Side-chain replacements in a minibinder against a DUF7344 domain-containing protein

The surface covered by the binder lay on helices from both ends of the target, a DUF7344 domain-containing protein from Natronolimnobius, and combined an aromatic and aliphatic patch with several charged side chains. All structures and binding effects described here were computed, and experiments would be needed to confirm them.

Target sequence: MHPETIDRTYKLLSNACRRQLLYLLLESEQWTVDTLARRLTAWEQETPAPAVTESETKQVKATLVHTHLPRLADHGAIEYDADREAVAPGSRFDEVCSFVDRARAVELGGSTSTQASSGELTS

Starting binder (65 residues): PSKYSKEELKRIADMRLSFGSGEGAEFRAIVIRFINDDDDDESPDDILNLIYFLFLIVLYEKLNQ

Modelled complex:
Amino acid sequence: MHPETIDRTYKLLSNACRRQLLYLLLESEQWTVDTLARRLTAWEQETPAPAVTESETKQVKATLVHTHLPRLADHGAIEYDADREAVAPGSRFDEVCSFVDRARAVELGGSTSTQASSGELTS
Amino acid sequence: PSKYSKEELKRIADMRLSFGSGEGAEFRAIVIRFINDDDDDESPDDILNLIYFLFLIVLYEKLNQ
Repeated sequence: MHPETIDRTYKLLSNACRRQLLYLLLESEQWTVDTLARRLTAWEQETPAPAVTESETKQVKATLVHTHLPRLADHGAIEYDADREAVAPGSRFDEVCSFVDRARAVELGGSTSTQASSGELTS
Repeated sequence: PSKYSKEELKRIADMRLSFGSGEGAEFRAIVIRFINDDDDDESPDDILNLIYFLFLIVLYEKLNQ
């Protein structure tokens, strides 16, 4: 067990937006920055993704590109290709997954995730 | 600006993470290290989010015992 690695992982998870981004990577392994920004904007505003404006998504995209994606990539949790604007799991994503799975079950499984993942009620 | 001093954040961490002798204690120690880390630019709001997040993990583990 590496205390410094554990601390870095929980520091990475200290931001709700970064946690939500990692949850999305558990659903799908390949994202564009634009689709991530749209999904995160929808999540933040508690609004269906089609109703999110381009202006709102642009602000979230700026935060992703400037802050969250570089920090996640520096840790190794994601691969971020700025030229292709592509995001995928990084070399250390599996290390983060063990921490994220516990959090996701609590944070999403009791409320939002159950609604979103159900085939009975789709949006 | 910050709504919470370092001492207030430590008290919140103690309150939220003091139940549960094992992983709760480890999580509290992690939070205390973050609060004391002068090299970090974590905002008080990020620290509160971390406390809440770790609190939920502790509750989840108690429910799964």

Initially, binder F27, I30, F34, L50, F53 and L54 gathered around target Y10, while the binder's third helix also lay against target A103, A105 and V106. Salt bridges joined binder R33 to target D7, binder D40 to target K11, and binder E23 and E61 to target R102. Each variant was compared with its parent, the best design up to that point.

1. E42->M replaced a binder loop glutamate that rested against target K11. The variant was a better predicted binder and became the parent. Methionine kept the K11 contact and also reached target S14, probably because its flexible, nonpolar chain could lie along the hydrocarbon part of the lysine.

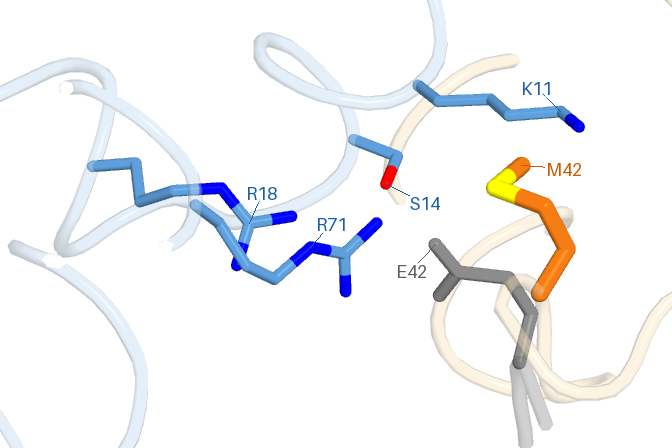
E42->M beside target K11 and S14, with the old side chain in gray, the new one in orange and target residues in blue. In every panel, a dashed line is a polar contact in that particular model; the description keeps to bonds found in a majority of the models.

2. L56->K changed a leucine in the binder's third helix that touched target V106 and E107. Predicted affinity was much higher, and the replacement was carried forward. The lysine formed a salt bridge with E107, and the binder shifted, bringing its F53 against E107 and its I57 against V106. The new charge pair plausibly outweighed the lysine's proximity to the positive target R19.

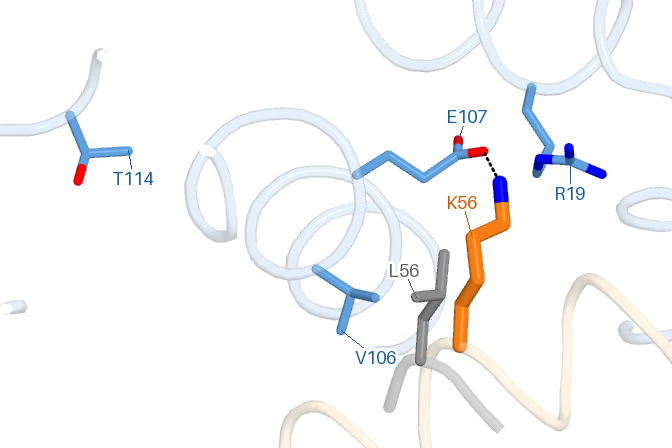
L56->K with target R19, V106 and E107.

3. R33->H altered the arginine in the binder's second helix that paired with target D7. The variant was predicted to bind worse and was set aside. Histidine only grazed D7, presumably being too short and too weakly charged to maintain the salt bridge.

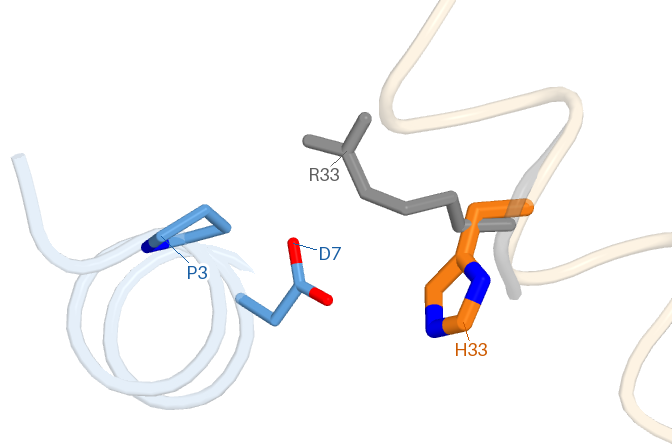
R33->H with target P3 and D7.

4. M42->T exchanged the binder's loop methionine, which lay on target K11 and S14. The modelled interaction became much weaker, so methionine stayed. The short threonine scarcely reached either residue, and binder L50 and F53 lost contact with target Y10. Side-chain length appeared to matter here.

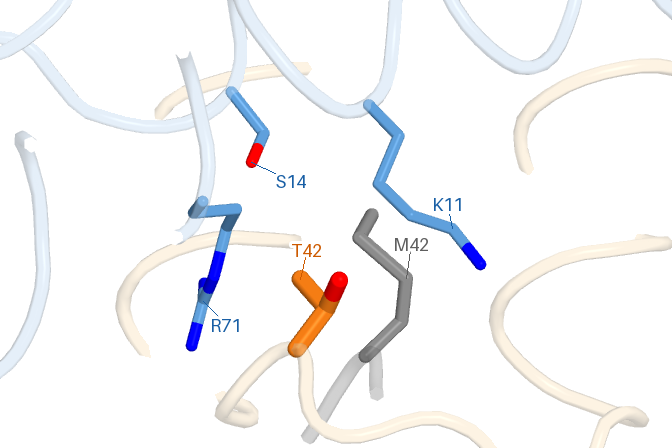
M42->T with target K11, S14 and R71.

5. I30->Q replaced a second-helix isoleucine packed against target Y10. This was computed to be strongly unfavorable. Glutamine still touched Y10 and hydrogen-bonded to target D7, but the binder moved and its F53 left Y10. A polar amide probably suited the nonpolar cluster around that ring poorly.

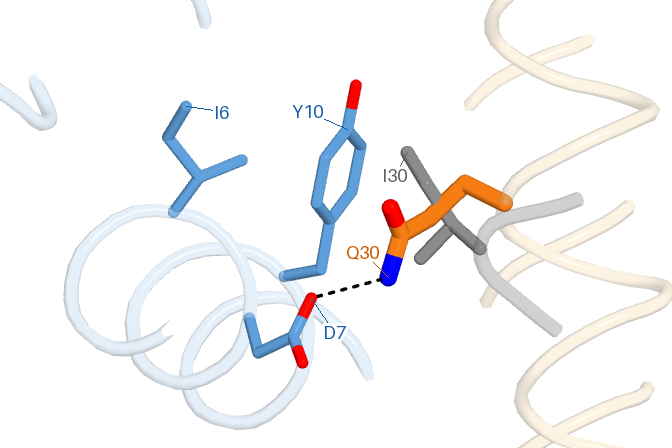
I30->Q with target I6, D7 and Y10.

6. L50->Y changed a third-helix leucine that contacted target Y10 and S14. The result was a far poorer predicted binder. Tyrosine kept both contacts, reached target L13 and hydrogen-bonded to the Y10 backbone. However, the binder shifted, its F53 came off Y10 and L13, and its L54 came off Y10, suggesting that the larger ring crowded out its neighbors.

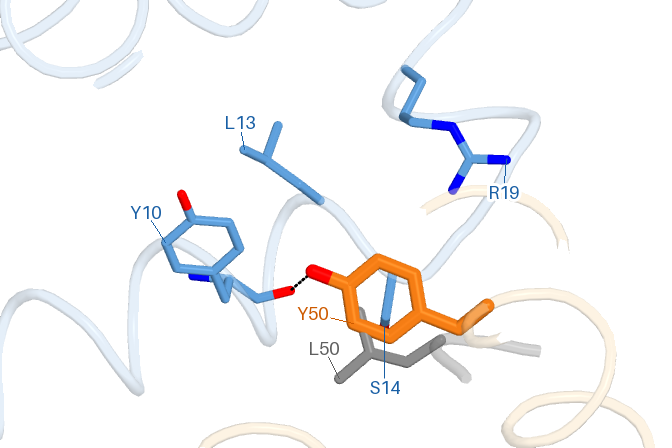
L50->Y with target Y10, L13, S14 and R19.

7. E61->W replaced a third-helix glutamate that formed a salt bridge with target R102. Predicted affinity was much lower. Tryptophan lay against the arginine, while binder I57 lost its own contact with it. Packing on R102 seemed a poor substitute for pairing with its charge.

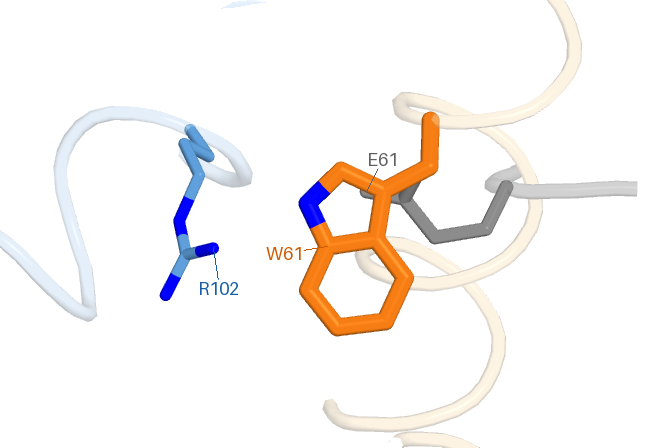
E61->W with target R102.

8. E23->Q and R33->N together changed second-helix residues that formed salt bridges with target R102 and D7, respectively. The variant was predicted to bind much worse. Glutamine retained a hydrogen bond to R102, whereas asparagine made no lasting contact with the target. Losing both charge pairs was the likely cause, although the share of each could not be separated.

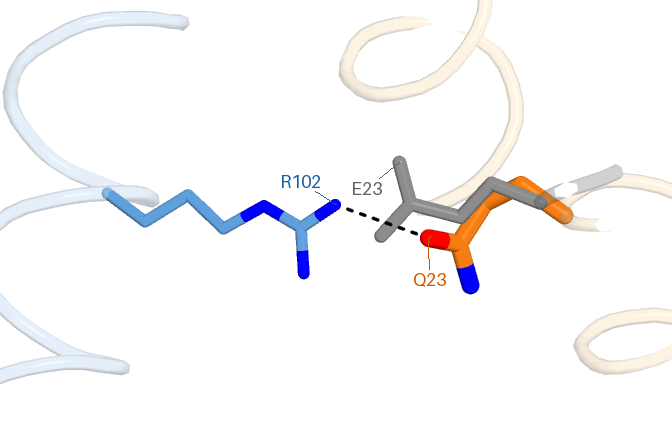
E23->Q with target R102.

9. M42->D put aspartate in place of the binder methionine that covered target K11 and S14. The modelled interaction weakened greatly. Aspartate gave up both contacts and paired with target R71, while binder D37 paired with K11. These salt bridges apparently did not make up for the lost packing, consistent with the threonine result.

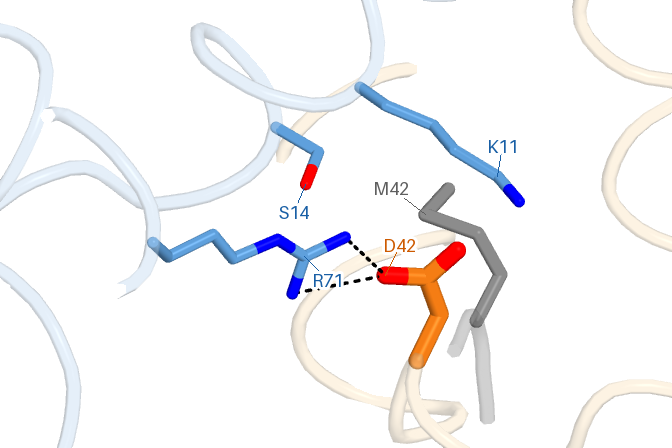
M42->D with target K11, S14 and R71.

10. Y60->M replaced a third-helix tyrosine resting on target V106. The change was computed to be unfavorable. Methionine also packed on V106, so the local contacts gave no clear explanation, though a broad, rigid ring may have covered the valine better.

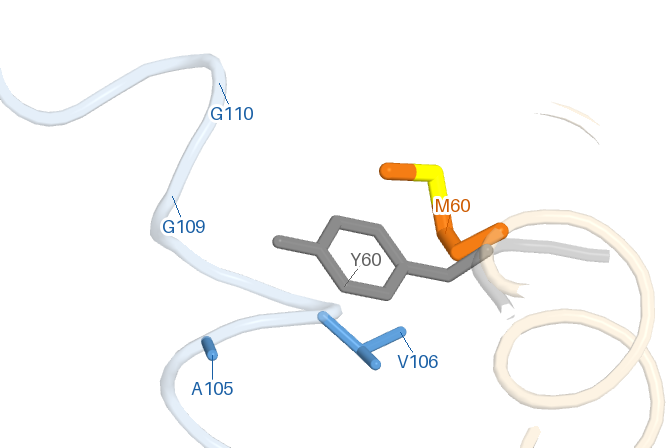
Y60->M with target A105 and V106.

11. E61->R reversed the charge of the binder glutamate paired with target R102. The variant was a much poorer predicted binder. The new arginine sat close to R102 and the binder changed position, as might be expected when repulsion replaces attraction.

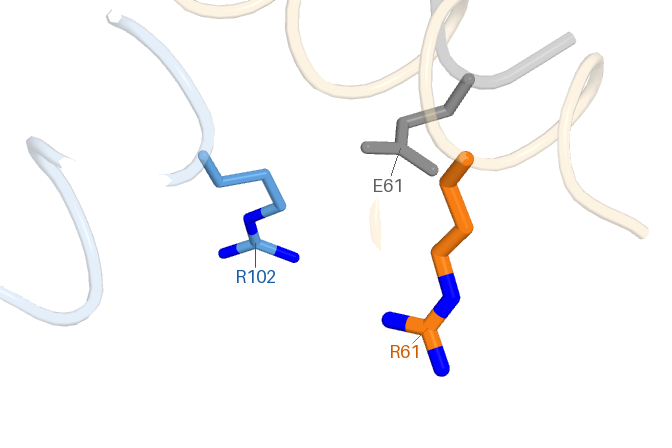
E61->R with target R102.

12. R16->L and F34->I were made together. Binder R16, in the first helix, had no persistent target contact, while F34, in the second, touched target D7 and K11. Predicted affinity was higher, and this variant became the parent. L16 likewise stayed off the target, I34 kept only the K11 contact, and binder I30 now reached D7. The smaller residue at 34 may have let the helix settle differently, but neither replacement was tested alone.

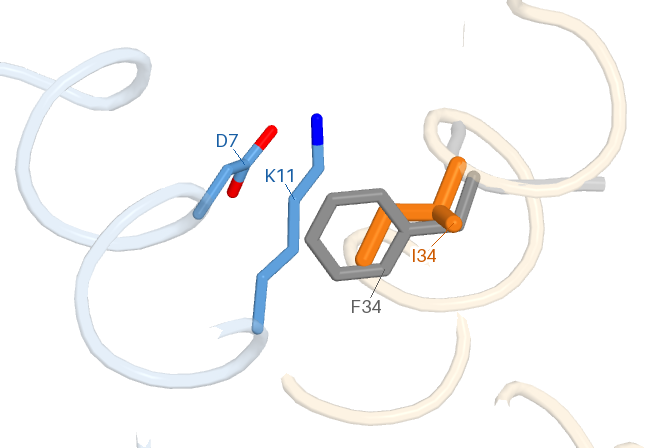
F34->I with target D7 and K11.

13. R28->G and D46->Y changed a second-helix arginine with no stable target contact and a third-helix aspartate that brushed target S14. The pair was computed to be highly unfavorable. Glycine made no contact, and tyrosine only skimmed target S14 and N15. Glycine can destabilize a helix, but the contacts did not show which replacement was responsible.

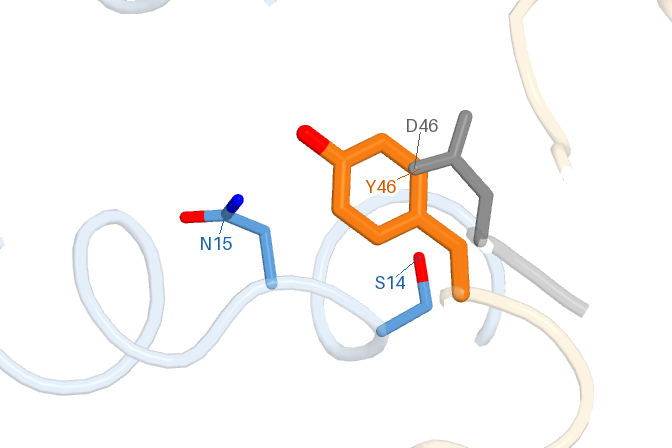
D46->Y with target S14 and N15.

14. F27->L and L50->Y altered two binder residues packed on target Y10, with L50 also touching target S14. This variant was predicted to bind far worse. L27 stayed on Y10, and Y50 again hydrogen-bonded to its backbone as the binder shifted and F53 left target Y10 and L13. The resemblance to variant 6 pointed to crowding by tyrosine, leaving the effect of L27 unresolved.

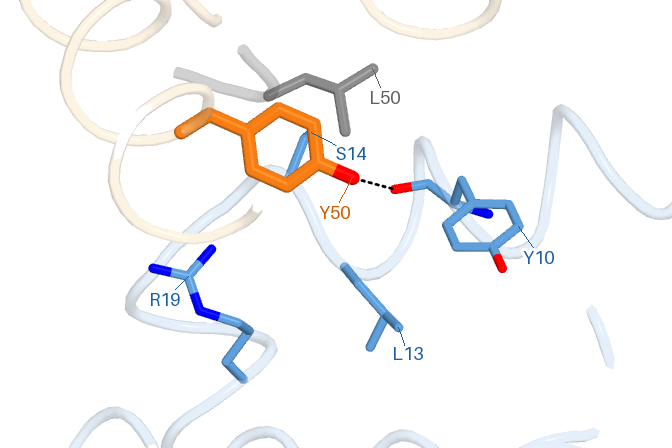
L50->Y with target Y10, L13, S14 and R19.

15. D46->Y, this time alone, replaced the binder aspartate lying lightly against target S14. Predicted affinity was again much lower, so this replacement did not need G28 to have a large effect. Tyrosine packed on target N15, and the contacts did not explain the decline. One possibility was that the aspartate had stabilized the start of its helix.

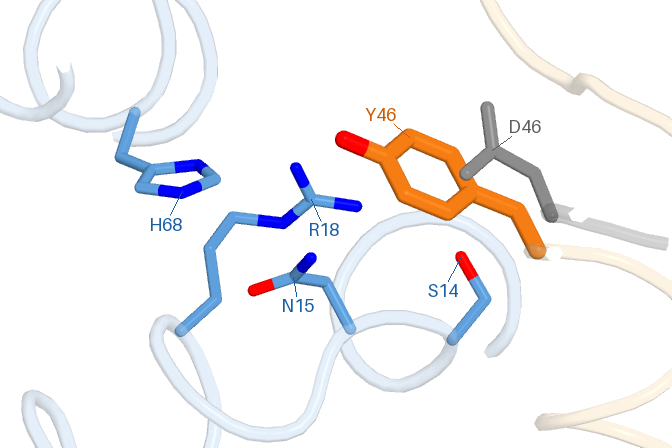
D46->Y with target S14, N15 and R18.

16. E61->L exchanged the binder glutamate bridging to target R102 for a nonpolar residue. The modelled interaction became weaker, and the parent was retained. Leucine made only glancing contact with R102. Together with the tryptophan and arginine results, this suggested that the negative charge was the useful feature.

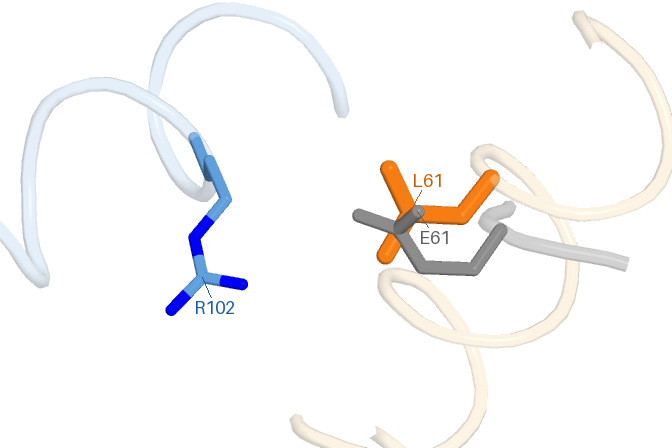
E61->L with target R102.

17. D14->N neutralized a first-helix aspartate of the binder that had no regular contact with the target. Predicted affinity was essentially unchanged, and the replacement was not kept. Asparagine also remained off the interface, which probably explained the lack of effect.

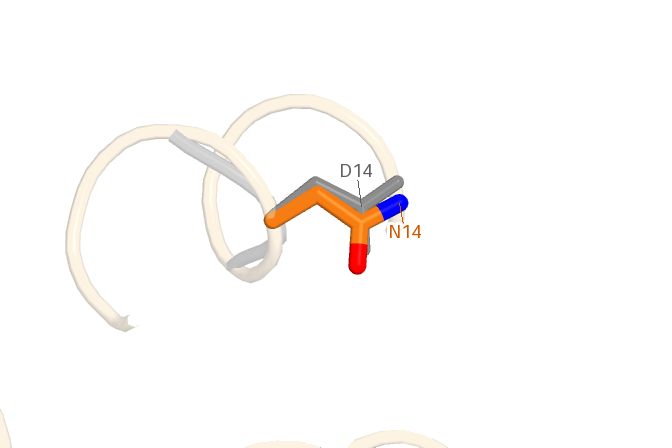
D14->N, with no target residue near enough to be drawn.

The best design overall was variant 12, which carried R16->L, F34->I, E42->M and L56->K. It was predicted to bind much better than the starting design, and its interface was modelled with confidence.

Final binder: PSKYSKEELKRIADMLLSFGSGEGAEFRAIVIRIINDDDDDMSPDDILNLIYFLFKIVLYEKLNQ

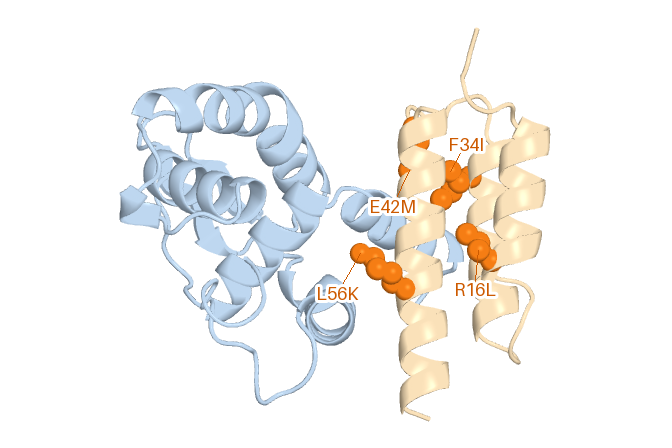
The final complex, with the target in pale blue, the binder in pale orange and side chains that differ from the start as orange spheres.

The predictions favored a nonpolar cluster around target Y10, supplied by binder F27, I30, L50, F53 and L54, with F53 extending to target L13, R19 and A103. Within it, isoleucine was preferred to glutamine at 30 and leucine to tyrosine at 50. Beside it, the models favored a long nonpolar side chain at binder 42 against target K11 and tyrosine over methionine at 60 against target V106. Isoleucine at 34 was supported only in combination with leucine at 16.

Around this core, the predictions favored complementary charges: binder K56 for target E107, which gave the largest computed gain, R33 for target D7, and E61 for target R102. Binder E23 also paired with R102, though it was never tested alone. The changes to avoid, on these predictions, were short polar residues at 42, tyrosine at 46 or 50, and removal of the charge at 33 or 61. New hydrogen bonds or salt bridges did not raise predicted affinity when they came at the expense of packing on target Y10 or K11.